The target was the SpoIIAA-like protein from Hymenobacter.

Target sequence: MSVPASILSPEPEPGYTPPPRAEHLGLLRDEHGAPLLRLLYYTAESLLYAQWFGNLTAESVVAGARAALVAQQQLQPALLLNDKSVATGDWTESMDWLEVEWLPLTLRHGLRAFAYVFAPDMLNQPSALDFAARVSRQLSIQLFYDLDTALTWLRRQA

Starting minibinder sequence: MKEKREATEDDIDLGLRILIASIKKMIREGVDLSDEENLEKVLDELVKTMLEIYDVDEDNVRKSLEEEMKKDEEFLELYEEIKQ

Modelled complex:
Amino acid sequence: MSVPASILSPEPEPGYTPPPRAEHLGLLRDEHGAPLLRLLYYTAESLLYAQWFGNLTAESVVAGARAALVAQQQLQPALLLNDKSVATGDWTESMDWLEVEWLPLTLRHGLRAFAYVFAPDMLNQPSALDFAARVSRQLSIQLFYDLDTALTWLRRQA
Amino acid sequence: MKEKREATEDDIDLGLRILIASIKKMIREGVDLSDEENLEKVLDELVKTMLEIYDVDEDNVRKSLEEEMKKDEEFLELYEEIKQ
């Protein structure tokens, strides 16, 4: 039995207000023009989605996090989905900045929960675990291997 | 307290889209932006937030914000609804 057509797209009723859509805030690029960070904002869920690309460095993580802080200042998201599932690289030298500068600002802007999605790539995972250990006393953070599980957890933090 | 950073073109574009998202959020939350004086005040306040972060020209950012708002179909729909 194939999927019935009736579950694919019921026609909306008259006067129906469509659900809020993602605000596509932008795509930052590195100094070589390659994608670095995509930011999407889901107004109804108070969720900022940060998707990282490429071989990250401490400098590029700081640059992307500064851009995310602008979004946090203005939009006050309660939830952050930090997706590094396709990113690589060693950003260890940004840990002090993240703990000392980024963390107080992100908390001031109202962040309540942070889901970190890492690649199955073992190269990135120690940095993510170190980051989580540094911030977990002040910020509700959890690490995940897949996006759907992270989203489910974030929605329960709302 | 922080030193302002020099803005890239990507920084400015991202900043403007964040400001437009903020305006739409305010409308959805019931902030009265149908009053032109209130809208002007909100736009001025939003532009100031970019000046706090980036070394950019206030008049240029304000003009760019207004130009990009006119291109945002969702903003235009929301604004038309509150004007009625």

All structures and effects described here were computed rather than measured.

R5L+A21N+R28L+L46Y was evaluated for its effect on binding, and the prediction was strongly unfavorable. No reliable pose emerged. The changes removed binder Arg28's salt bridge to target Glu23 and put polar Asn where Ala21 had met target Glu23 and Leu75, but no single cause could be identified.

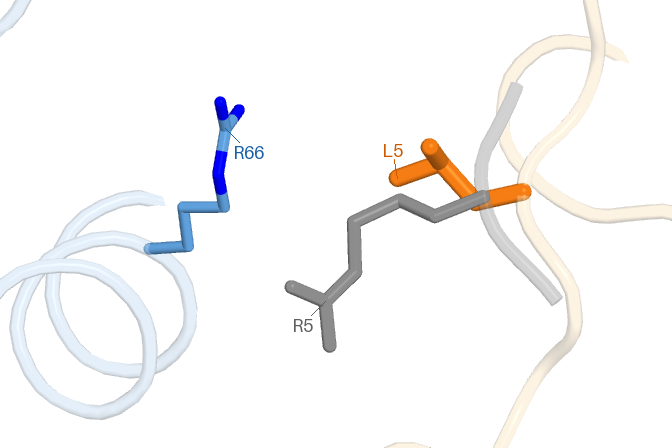
R5L overlaid on the earlier pose near target Arg66, with the old side chain gray, the new one orange and target residues blue. These views use one predicted model apiece and draw its polar contacts as dashes; the description keeps to bonds found in a majority of the models.

Modeling suggested that, upon D13E+L14M+S22A, the binder gained much affinity, and this became the best design so far. On the binder's first helix, Met14 kept leucine's contacts with target Leu25, Gly26, Leu28 and Leu39 and added Leu27, perhaps because a flexible, nonpolar chain fitted these strands better. Ala22 settled against target Gln74, while Glu13 made no lasting contact. Binder Asp10 also gained a salt bridge to target Arg29. The individual contributions were not separated.

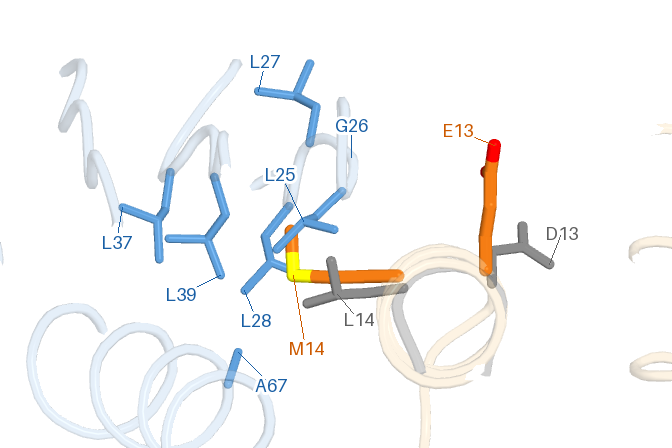
L14M+D13E with target Leu25 through Leu28, Leu37, Leu39 and Ala67.

With K24W, predicted affinity fell sharply, and the change was dropped. Binder Lys24 had formed a salt bridge with target Glu23, which tryptophan only grazed. The lost charge pair, the added bulk or both may have been responsible.

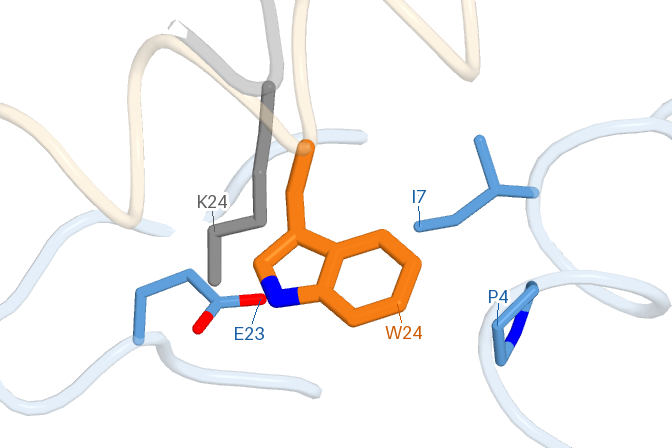
K24W with target Pro4, Ile7 and Glu23.

For A21R+A22L+Y54F+E74N, the computed call was neutral, and the best design so far stood. The pose shifted: binder Arg21 hydrogen-bonded to the backbone of target His24, Leu22 reached target Leu75, and Phe54 lay against target Arg66 and Val70. Binder Asp10 lost its hold on target Leu28 and Arg29, possibly cancelling these gains.

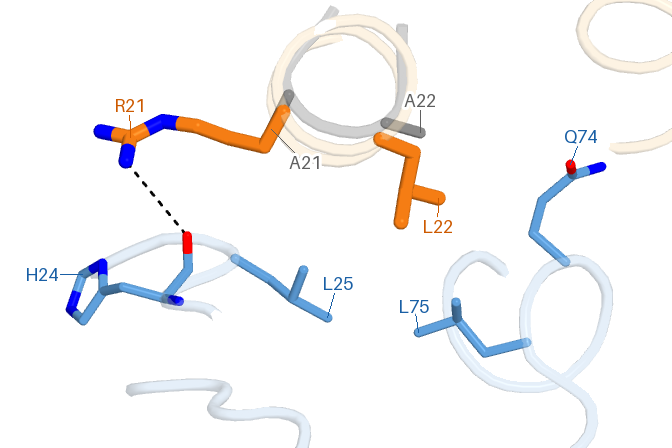
A21R+A22L, with the old binder overlaid on the new pose, near target His24, Leu25, Gln74 and Leu75.

Modeling suggested that, upon K2A+R5D+R17N, the binder retained about the same affinity, and the changes were not kept. Ala2 removed a positive charge near target Arg66, Asp5 formed a salt bridge with that arginine, and Asn17 hydrogen-bonded to the backbone of target Leu25. The contacts did not explain why this brought no gain.

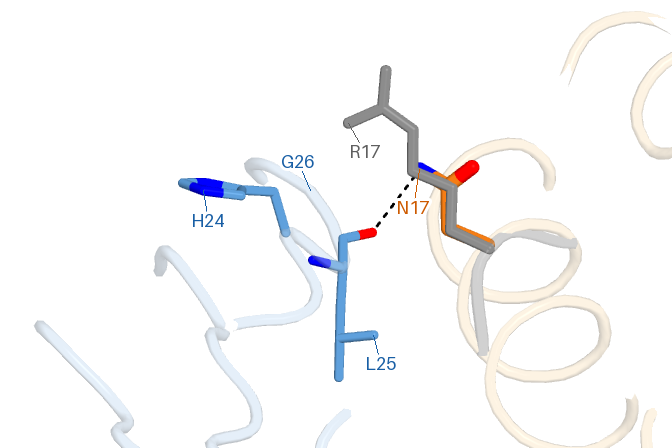
R17N with target His24, Leu25 and Gly26.

With D10E+R17E+A21D+E74D, predicted affinity fell steeply, and no dependable pose remained. Binder Asp10 had held target Arg29 by both a salt bridge and a backbone hydrogen bond, a geometry that longer glutamate might disturb. New acids at binder positions 17 and 21, beside target Leu25 and acidic Glu23, were also plausible liabilities.

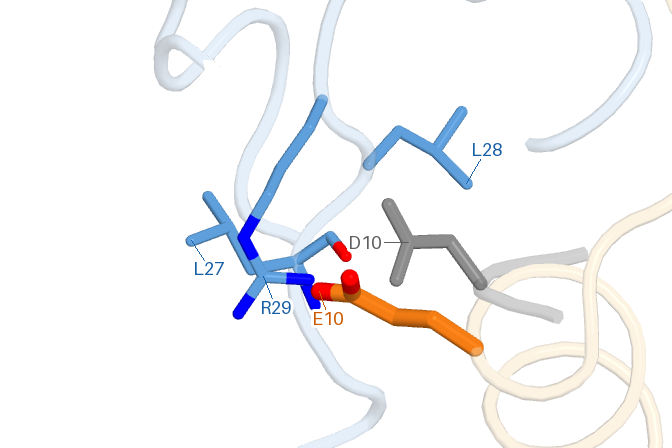
D10E overlaid on the earlier pose near target Leu27, Leu28 and Arg29.

The computed call on M14F+A22N+K25I+L46Q was strongly unfavorable, and the binder could not be placed with confidence. A rigid ring may not have fitted where binder Met14 lay along the target's strands. However, Ala22 and Lys25, which had rested on target Gln74 and Leu75, changed too.

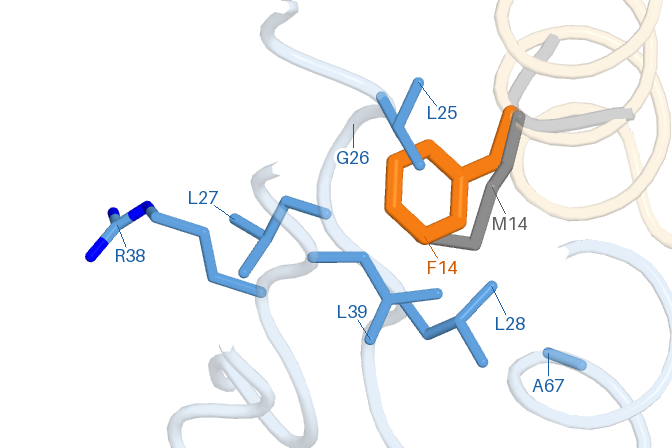
M14F overlaid on the earlier pose near target Leu25 through Leu28, Arg38, Leu39 and Ala67.

Modeling suggested that, upon R28N, affinity was essentially retained, and the best design so far stayed. Binder Arg28's salt bridge to target Glu23 disappeared with nothing replacing it, so that pair appeared dispensable.

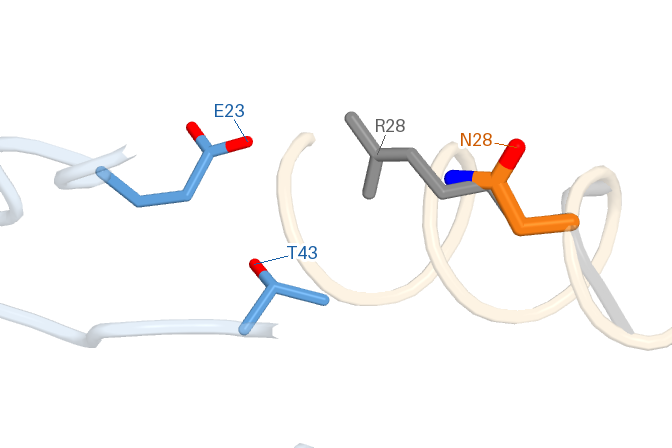
R28N with target Glu23 and Thr43.

With M14E+R17W+A21R, predicted affinity dropped far, leaving no credible pose. Glu14 put a charge where methionine had met the target's leucines, a likely penalty because burying a carboxylate costs its hydration. Bulkier residues at binder positions 17 and 21 may have contributed.

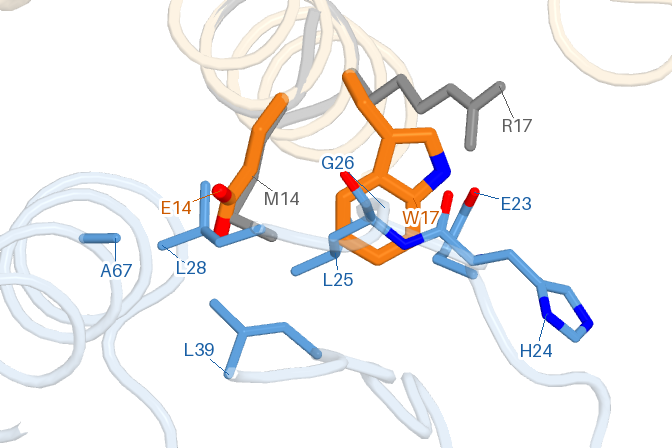
M14E+R17W overlaid on the earlier pose near target Glu23 through Gly26, Leu28, Leu39 and Ala67.

D11E was evaluated next, and the prediction was favorable, making it the best design so far. Binder Asp11 had only brushed target Leu28. The longer Glu11 also brushed target Ala63, and binder Arg17 gained contact with target Gly26. These small differences did not clearly explain the improvement.

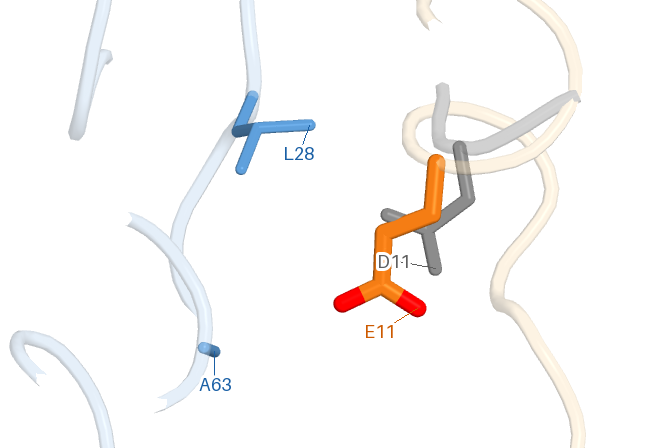
D11E with target Leu28 and Ala63.

Modeling suggested that, upon M1L+R5Y+I23L+E52D, affinity stayed about level, and the changes were set aside. Binder Tyr5 leaned on target Arg66, while Leu1, Leu23 and Asp52 made no persistent contact. Binder Arg28 again lost its salt bridge without evident cost.

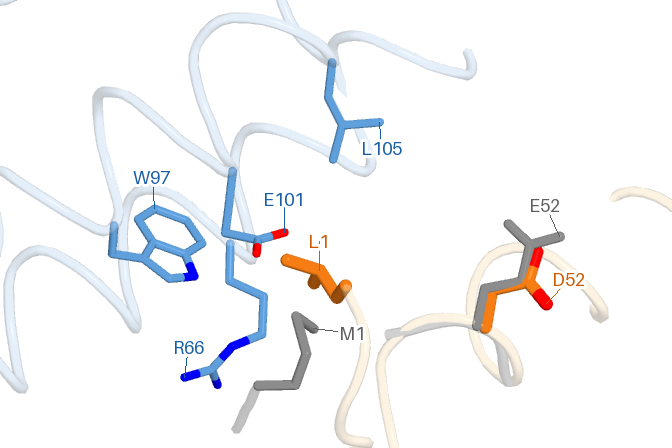
M1L+E52D, with the old binder overlaid on the new pose, near target Arg66, Trp97, Glu101 and Leu105.

With T49I, predicted affinity fell. On the binder's second helix, Thr49 had rested against target Val70, Gln73 and Gln74 and hydrogen-bonded to Gln74. Isoleucine lost that bond and the Val70 contact, suggesting that a small hydroxyl-bearing side chain suited this partly polar surface.

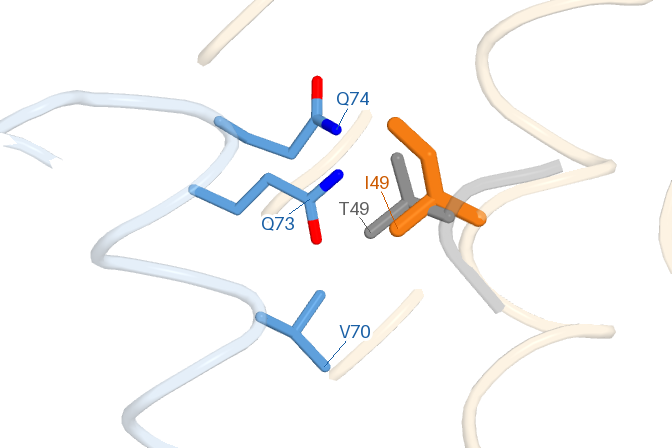
T49I with target Val70, Gln73 and Gln74.

For I18L+A21L+K25R+Q84R, the computed call was strongly unfavorable. Binder Leu18 kept isoleucine's contacts with target Leu25, Val70 and Ala71 but lost Gln74, and Leu21 traded target Leu75 for Leu25. Arg25 still met target Leu75, and Arg84 stayed clear. Binder Asp10 let go of target Leu28 and Arg29, so altered packing may have unseated the first helix.

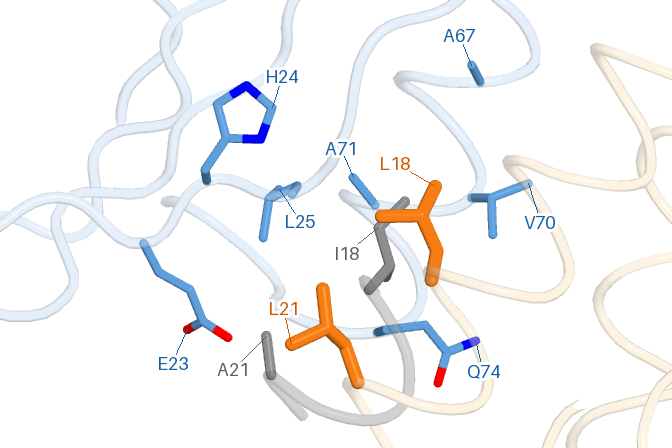
I18L+A21L with target Glu23 through Leu25, Ala67, Val70, Ala71 and Gln74.

Modeling suggested that, upon R5K+I20V+T49I+E74D, the binder lost affinity. Ile49 again lacked the hydrogen bond to target Gln74, consistent with its effect alone. Binder Asp74 gained a salt bridge to target Arg21, evidently too little to compensate, while Lys5 and Val20 made no stable contact.

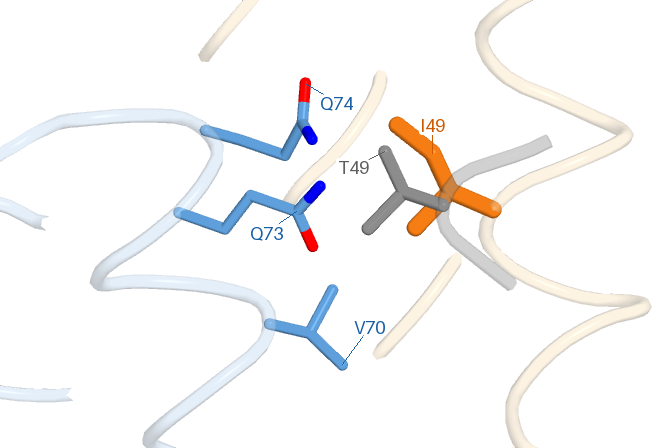
T49I with target Val70, Gln73 and Gln74.

With E3D+A21L+R28I+L46A, predicted affinity rose, giving a new best design so far. Binder Leu21 presented a larger nonpolar side chain to target Glu23 and Leu75, and Asp3 grazed target Arg66. Ala46 retreated from target Gln74, perhaps letting the second helix settle, since binder Met50 now met target Val70, and Ile53 and Tyr54 gained interactions with target Arg66. Both binder Lys24 and position 28 lost their salt bridges to target Glu23, suggesting that the earlier K24W penalty involved more than a lost bridge. No change could be credited alone.

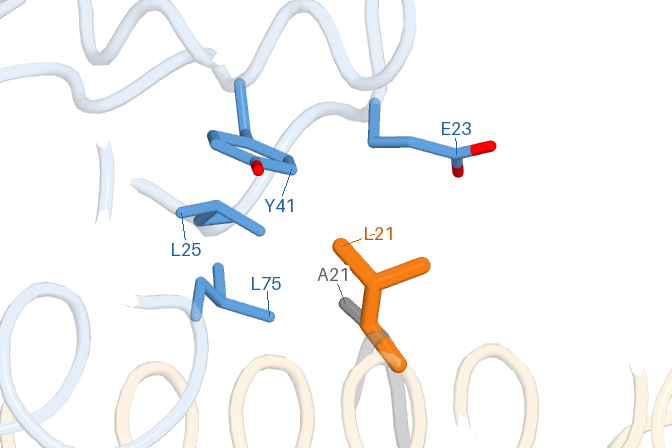
A21L with target Glu23, Leu25, Tyr41 and Leu75.

The computed call on D10E+M14R+R17K+Y54L was strongly unfavorable, with no trustworthy pose. Arg14 introduced charge against the target's leucine-rich strands, probably a poor match. The other changes replaced binder Asp10, Arg17 and Tyr54, which had engaged target Arg29, His24 and Arg66, respectively.

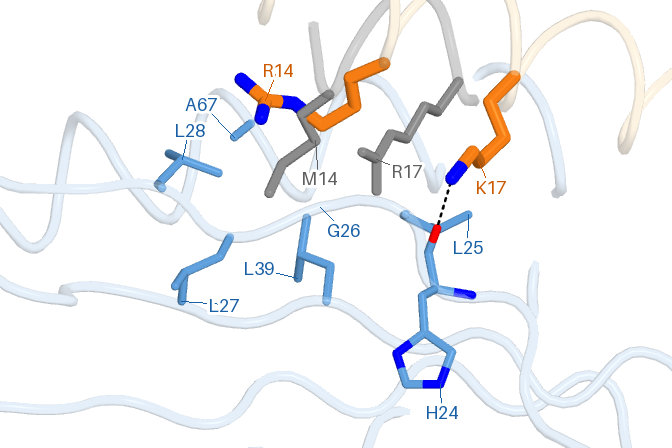
M14R+R17K overlaid on the earlier pose near target His24 through Leu28, Leu39 and Ala67.

The best design overall carried E3D+D11E+D13E+L14M+A21L+S22A+R28I+L46A. It had a confidently modeled interface and was predicted to bind far better than the starting design.

Final sequence: MKDKREATEDEIEMGLRILILAIKKMIIEGVDLSDEENLEKVLDEAVKTMLEIYDVDEDNVRKSLEEEMKKDEEFLELYEEIKQ

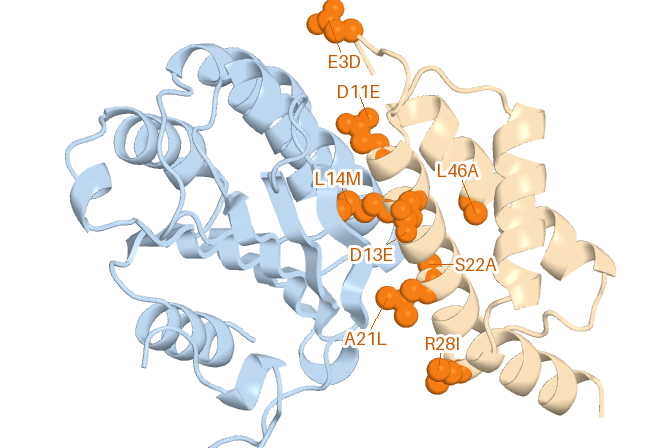
The final complex, with the target pale blue, the binder pale orange and side chains differing from the start as orange spheres.

The predictions favored a nonpolar core on the binder's first helix: Met14 against target Gly26, Leu27, Leu28 and Leu39, Ile18 between target Leu25 and the helix bearing Val70, Ala71 and Gln74, and alanine or leucine at 21 against target Leu75. Beside that core, they favored binder Asp10 paired with target Arg29, glutamate at 11 and alanine at 22. On the second helix, they favored Thr49 hydrogen-bonding to target Gln74, with nonpolar Met50 and Ile53 covering target Val70.

The clearest substitutions to avoid were tryptophan at binder position 24 and isoleucine at 49, each predicted to weaken binding alone. Charged or aromatic residues at 14, glutamate at 10 and leucine at 18 appeared only in much poorer designs, though always alongside other changes. Salt bridges to target Glu23 appeared optional, and added ones to target Arg66 or Arg21 came with no net predicted gain.